How can a small helical protein grip a surface made largely of strands and loops, where aromatic rings lie beside acidic and basic side chains? That is the chemical problem posed by this site on a RimJ/RimL family protein N-acetyltransferase from Pseudomonadota.

Target sequence: MFKLAARYSLAKLSPVETARLRLAPLVPGDAEAVRALTDDPAITGAIDFLPSPFTLAAARGLIGPAKIRKDCFLGARTRADNELVAIVGLHLRGDHAVELGYWVGGGARGQGYGAEAVTGAVGLLRERFPHRFLIAECRPENTASVGLLTKVGFRDTGDEGHRPGRRIFAYEAKPD

Starting minibinder sequence: MTNEQIDRIAAAFAKFYEETGKADSVEAVQLRGLIEAKDYKLARILLKQQIRIEVPKHPELAKSLR

Modelled complex:
Amino acid sequence: MFKLAARYSLAKLSPVETARLRLAPLVPGDAEAVRALTDDPAITGAIDFLPSPFTLAAARGLIGPAKIRKDCFLGARTRADNELVAIVGLHLRGDHAVELGYWVGGGARGQGYGAEAVTGAVGLLRERFPHRFLIAECRPENTASVGLLTKVGFRDTGDEGHRPGRRIFAYEAKPD
Amino acid sequence: MTNEQIDRIAAAFAKFYEETGKADSVEAVQLRGLIEAKDYKLARILLKQQIRIEVPKHPELAKSLR
């Protein structure tokens, strides 16, 4: 059954639209846009798995070949101009969690695109993985990321993440 | 919270979910899976969340957690 296999893989995620953005898994044609957005020391210095300088080969590495996947990178493109403004990384963690990470292009910061993109990704993940816990890690002194995660609905758990100095933030679905 | 405390509190929540008709809720399924996998870090995080949300609504639950 589609749903059982889908719960162990990030392959073939459906695109989702927000007010200003369309989120979709990166495809090979995105490679140069991903390179241009990501080759920024402020981004590569903050995210351990992103090499600096960030090359076209590295961008293709984020896209990867089609197969069962434990990681997926969504490109967030503006609906008006099809401009790549942010990337949301999705990572399966065992059978019970998904970790999210994100980065916003330098020219696109300060416009709420990060929060909008992460909100859209959360919606997609809750539909695809209704029983996985959703987490993110960031340093508490990274006030921009803390603010974004809080706005989207994550709460600082007080627990240390995989690296010293990072806290786990956990998504809390709001009942109504 | 120790792993033993986590197991005890999780059992109290499992009973609460059954008694309130929430055994198939997202949080009940999540908790059961995390405890079975012995993922005590995530189980603790979920339990702290559920204590904050449910205990104010259900004072009887607070008694069972003591």

All structures and effects described here come from computer predictions of the interface, and none is measured. At the start, the binder's second helix lies against target H96, H131 and F133, while its third runs from F133 toward target R155, D159 and E172. Each variant is built on, and compared with, the current lead, initially the starting design.

Problem. Is V26L+L42D a favourable change for binding the target?

Solution. No, it is predicted to be strongly unfavourable. In the starting design, V26 in the second helix rests on target H131, and L42 in the third on target F133. The variant cannot be placed reliably on the target. A carboxylate is a poor partner for a phenyl ring, making L42D the likelier cause, though V26L may contribute.

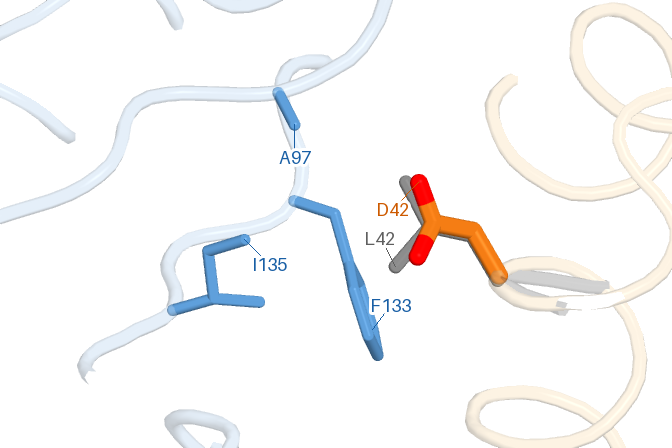
L42D near target A97, F133 and I135, with the variant laid onto the earlier pose, the old side chain gray, the new one orange and target residues blue. In every panel, a dashed line is a polar contact in that particular model; a bond that most other predictions lack is treated as absent in the text.

Problem. Can I order V29I+L34I without worrying about losing binding?

Solution. Yes, predicted binding improves, and this becomes the current lead. Both substitutions lie in the second helix. I29 keeps valine's contact with target H131, while I34 touches target F133 as well as H96. Binder L42 also gains H96, although I45 loses target D159. Fuller packing around the rings plausibly explains the gain, which belongs to the pair.

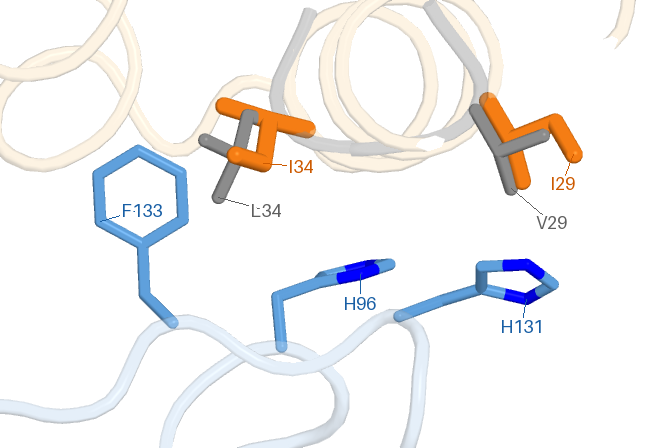
L34I and V29I with target H96, H131 and F133.

Problem. Does the K48F variant hold onto the target as well as the current lead?

Solution. No, it is expected to hold less well. K48, in the third helix, forms a salt bridge with target D159 and a hydrogen bond to the backbone of target T157. Phenylalanine can make neither and finds no lasting partner. New contacts from binder Q49 apparently fail to compensate.

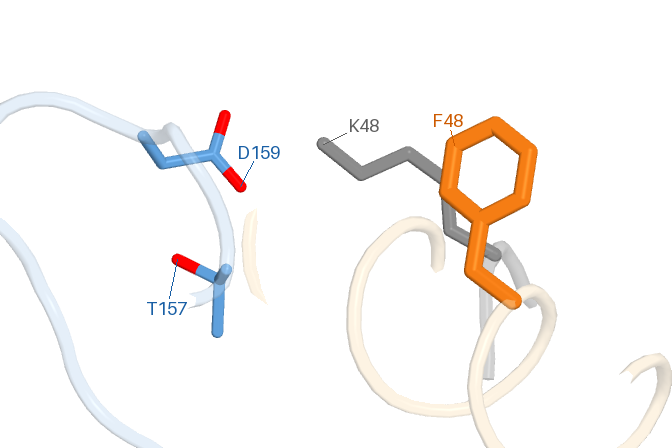
K48F with target T157 and D159.

Problem. Does R52A favour binding or disfavour it?

Solution. The prediction disfavours it. R52, further along the third helix, lies against target R155 despite their like charges and forms a salt bridge with target E172. Alanine reaches neither. Binder A37 and D39 pick up target H96, but L42 loses it, and K48 loses its backbone hydrogen bond. The arginine seems worth the nearby repulsion.

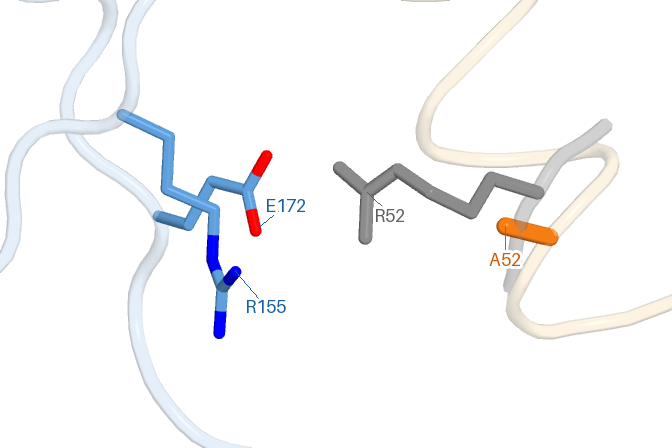
R52A with target R155 and E172.

Problem. Would I34Y+R52D be a favourable change?

Solution. No, the computed outcome is far worse, with no dependable binding arrangement. Tyrosine may crowd the space where I34 meets target H96 and F133. Aspartate could attract target R155, but it is short and replaces the salt bridge to target E172 with a possible repulsion. Either substitution could be responsible.

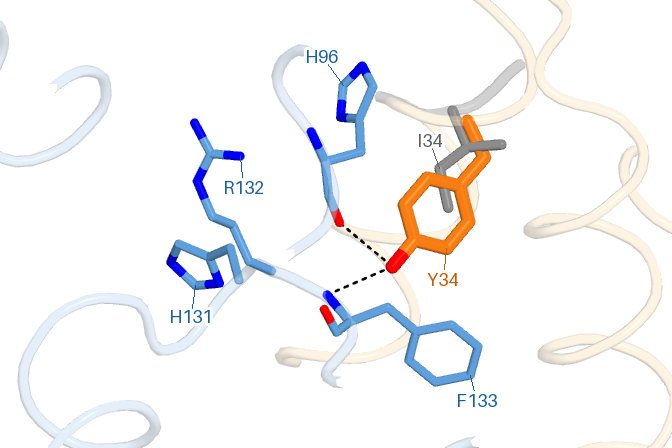
I34Y with target H96, H131, R132 and F133.

Problem. Is G33E safe to order, as far as binding goes?

Solution. Yes, modelled binding improves, and G33E joins the current lead. The glycine backbone, in the second helix, forms a hydrogen bond with target H96, whereas glutamate only grazes target H96 and H131. Binder Q30 gains a hydrogen bond to the H131 backbone, and I45 loses target F133. These contacts do not clearly explain the gain, though replacing glycine may steady the helix.

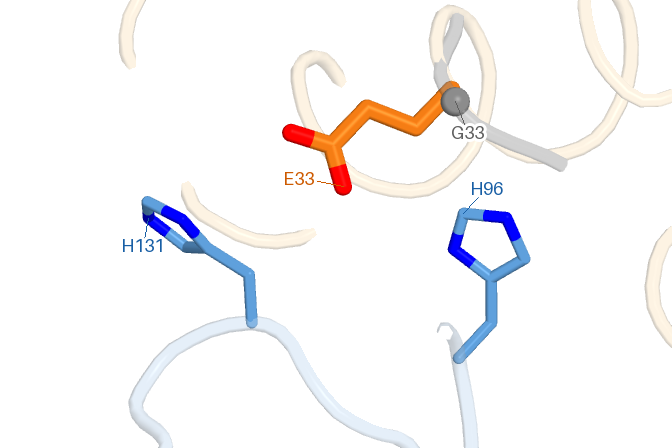
G33E with target H96 and H131.

Problem. With A11E+I53R, does the binder keep its grip?

Solution. Not fully, as its predicted hold weakens. Neither position 11 in the first helix nor position 53 in the third has a persistent target contact, before or after. Binder K48 loses its salt bridge to target D159, while I45 and Q49 gain contacts. The effect is presumably indirect, and its source is unclear.

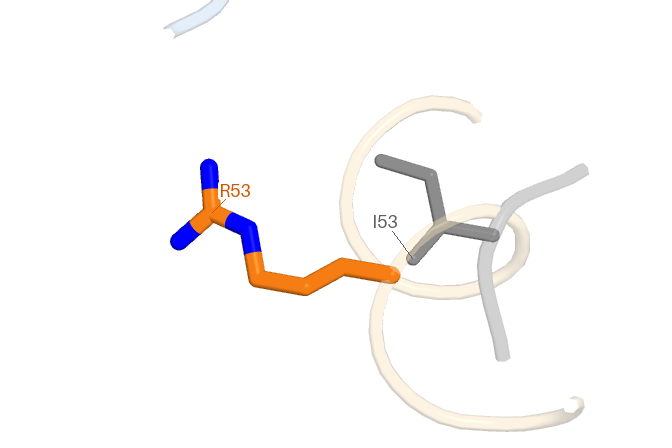
I53R, with no target residue close enough to draw.

Problem. Does D24N+L65I favour binding or disfavour it?

Solution. Neither, it seems, since predicted binding is about the same. Position 24 sits in a binder loop and position 65 in the last helix, and neither engages the target in either form. These mild substitutions are tolerated but are not carried forward.

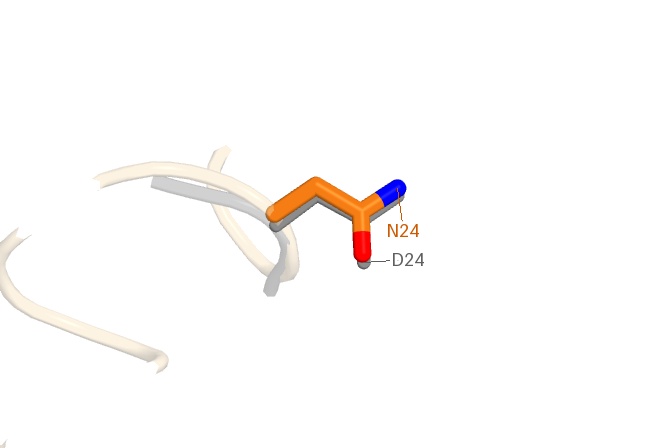
D24N, with no target residue close enough to draw.

Problem. Could D39N+L42K count as a favourable change?

Solution. No, it is predicted to be highly unfavourable, and its position on the target becomes uncertain. Binder D39 is a loop residue without a regular target partner, whereas L42 lies against target H96 and F133. Lysine probably brings a charge where a nonpolar side chain fits better. This echoes L42D, although both come with a second substitution.

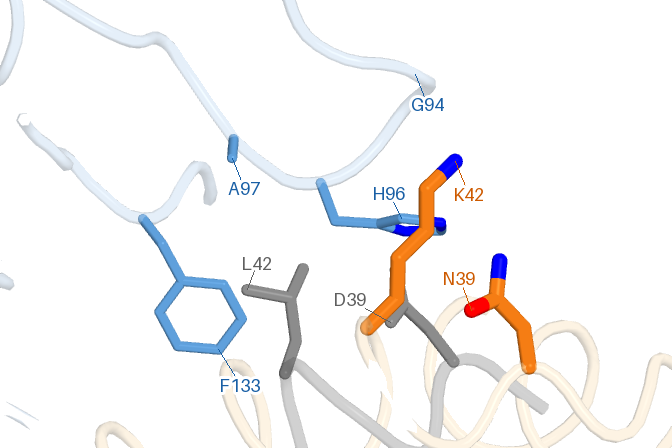
L42K and D39N with target G94, H96, A97 and F133.

Problem. Can I order Q30V+K41R and expect to keep binding?

Solution. No, computed binding drops sharply. Q30 touches target H131 and F133 and forms a hydrogen bond to the H131 backbone, but valine keeps only the H131 packing. K41, in the third helix, bonds to the backbone of target E160 and rests on target I168, while arginine merely brushes that area. Binder I29, L42 and K48 also lose contacts, despite gains elsewhere. Losing both backbone bonds probably matters, but their effects cannot be separated.

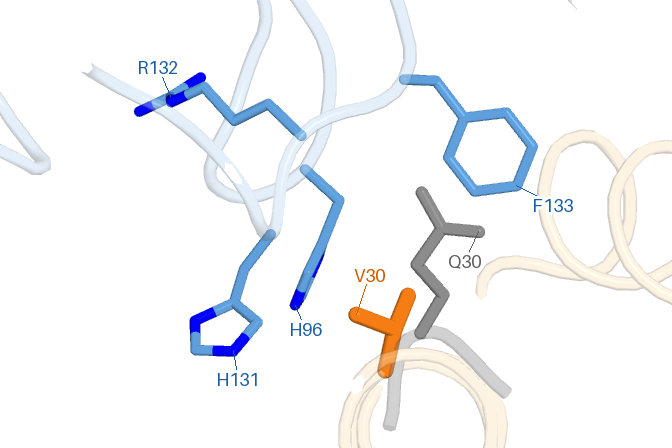
Q30V with target H96, H131, R132 and F133.

Problem. Does the I34V variant hold on as well as before?

Solution. Yes, and it is predicted to hold even better, so it becomes the current lead. Valine touches target H96 and F133 just as isoleucine does, so the contacts alone do not explain the improvement. One carbon fewer may allow an easier fit, consistent with the possible crowding by tyrosine.

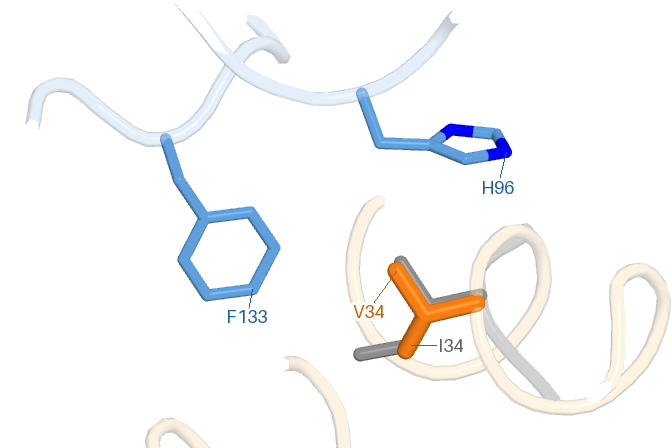
I34V with target H96 and F133.

Problem. Is binding favoured or disfavoured by E33D?

Solution. Neither, according to the prediction, and glutamate stays. In the current lead, E33 now forms a salt bridge with target R7. The shorter aspartate loses it and only skims target H96. That bridge therefore looks dispensable, and either acid serves here.

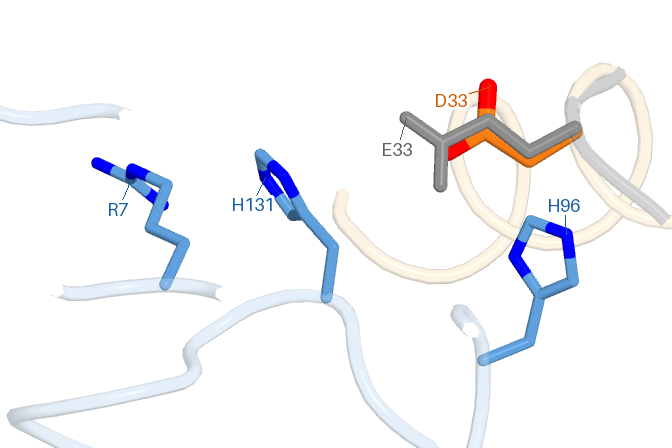
E33D with target R7, H96 and H131.

Problem. Is E33A+L42A a favourable change?

Solution. No, predicted binding is much poorer. A33 has no stable target contact, and A42 keeps target F133 but loses H96. Binder Q30 also loses its backbone hydrogen bond, while D39 picks up H96. Since E33D gives up the bridge to target R7 harmlessly, thinner packing at position 42 is a reasonable suspect, although removing the acid may also count.

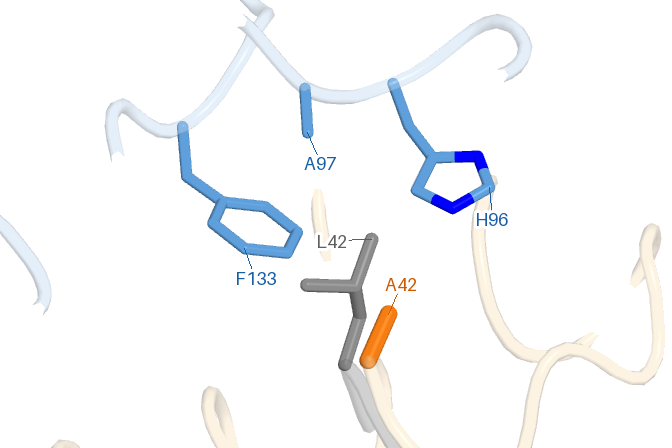
L42A with target H96, A97 and F133.

Problem. Can R52K be ordered without risk to binding?

Solution. No, binding is expected to drop. Lysine keeps the salt bridge with target E172 and remains near the positive charge of target R155, but no longer packs against it. Binder K41 also loses target E160 and I168. Together with R52A, this suggests that arginine's flat guanidinium group offers a fit that charge alone cannot supply.

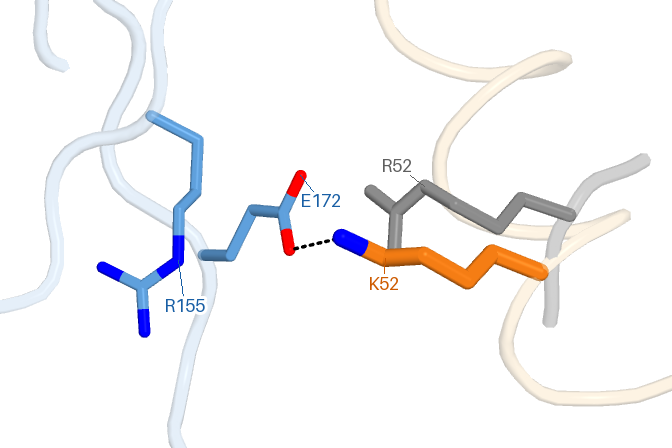
R52K with target R155 and E172.

Problem. Does the L42M variant hold onto the target equally well?

Solution. No, its modelled hold is weaker. Leucine touches both target H96 and F133, while methionine keeps only F133. Both side chains are nonpolar and similar in size, so leucine's branched shape seems to matter. This single substitution also supports the suspicion raised by the paired ones at position 42.

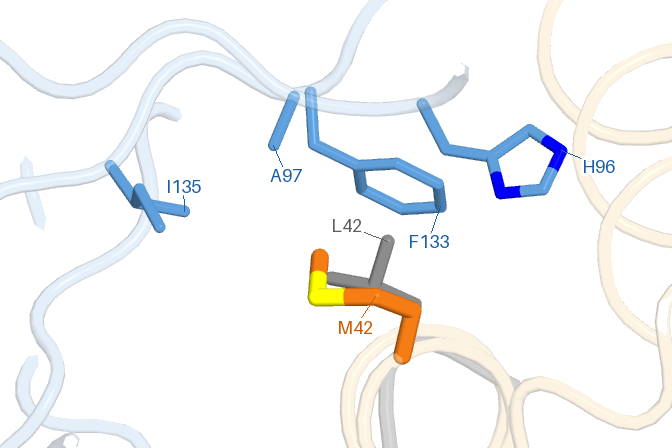
L42M with target H96, A97, F133 and I135.

The best design overall carries V29I+G33E+L34V relative to the start. It is predicted to bind far better than the starting design, with a confidently modelled interface.

Final sequence: MTNEQIDRIAAAFAKFYEETGKADSVEAIQLREVIEAKDYKLARILLKQQIRIEVPKHPELAKSLR

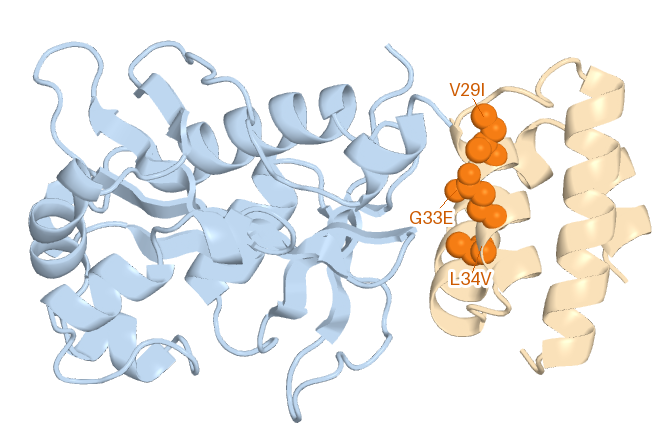
The whole final complex, with the target pale blue, the binder pale orange and side chains that differ from the start shown as orange spheres.

The predictions favour compact, branched nonpolar side chains against the target's rings. Binder V34 and L42 both meet target H96 and F133, with valine preferred to isoleucine at 34 and leucine to methionine at 42. Binder V26 and I29 cover target H131, and L46 adds to the packing on F133. At binder position 33, glutamate is favoured over glycine, and aspartate does about as well.

Around this patch, the predictions favour long polar side chains. Binder K48 pairs with target D159 and the T157 backbone, and R52 combines a salt bridge to target E172 with packing on R155. Binder Q30 and K41, which bond to the target backbone, are worth keeping, though they are only tested together. Binder R44, I45 and Q49 complete the interface but are untested.

The predictions argue against phenylalanine at binder position 48 and against alanine or lysine at 52. On the less certain evidence of paired substitutions, also avoid a charge or a very small side chain at 42, a bulky ring at 34 and an acid at 52.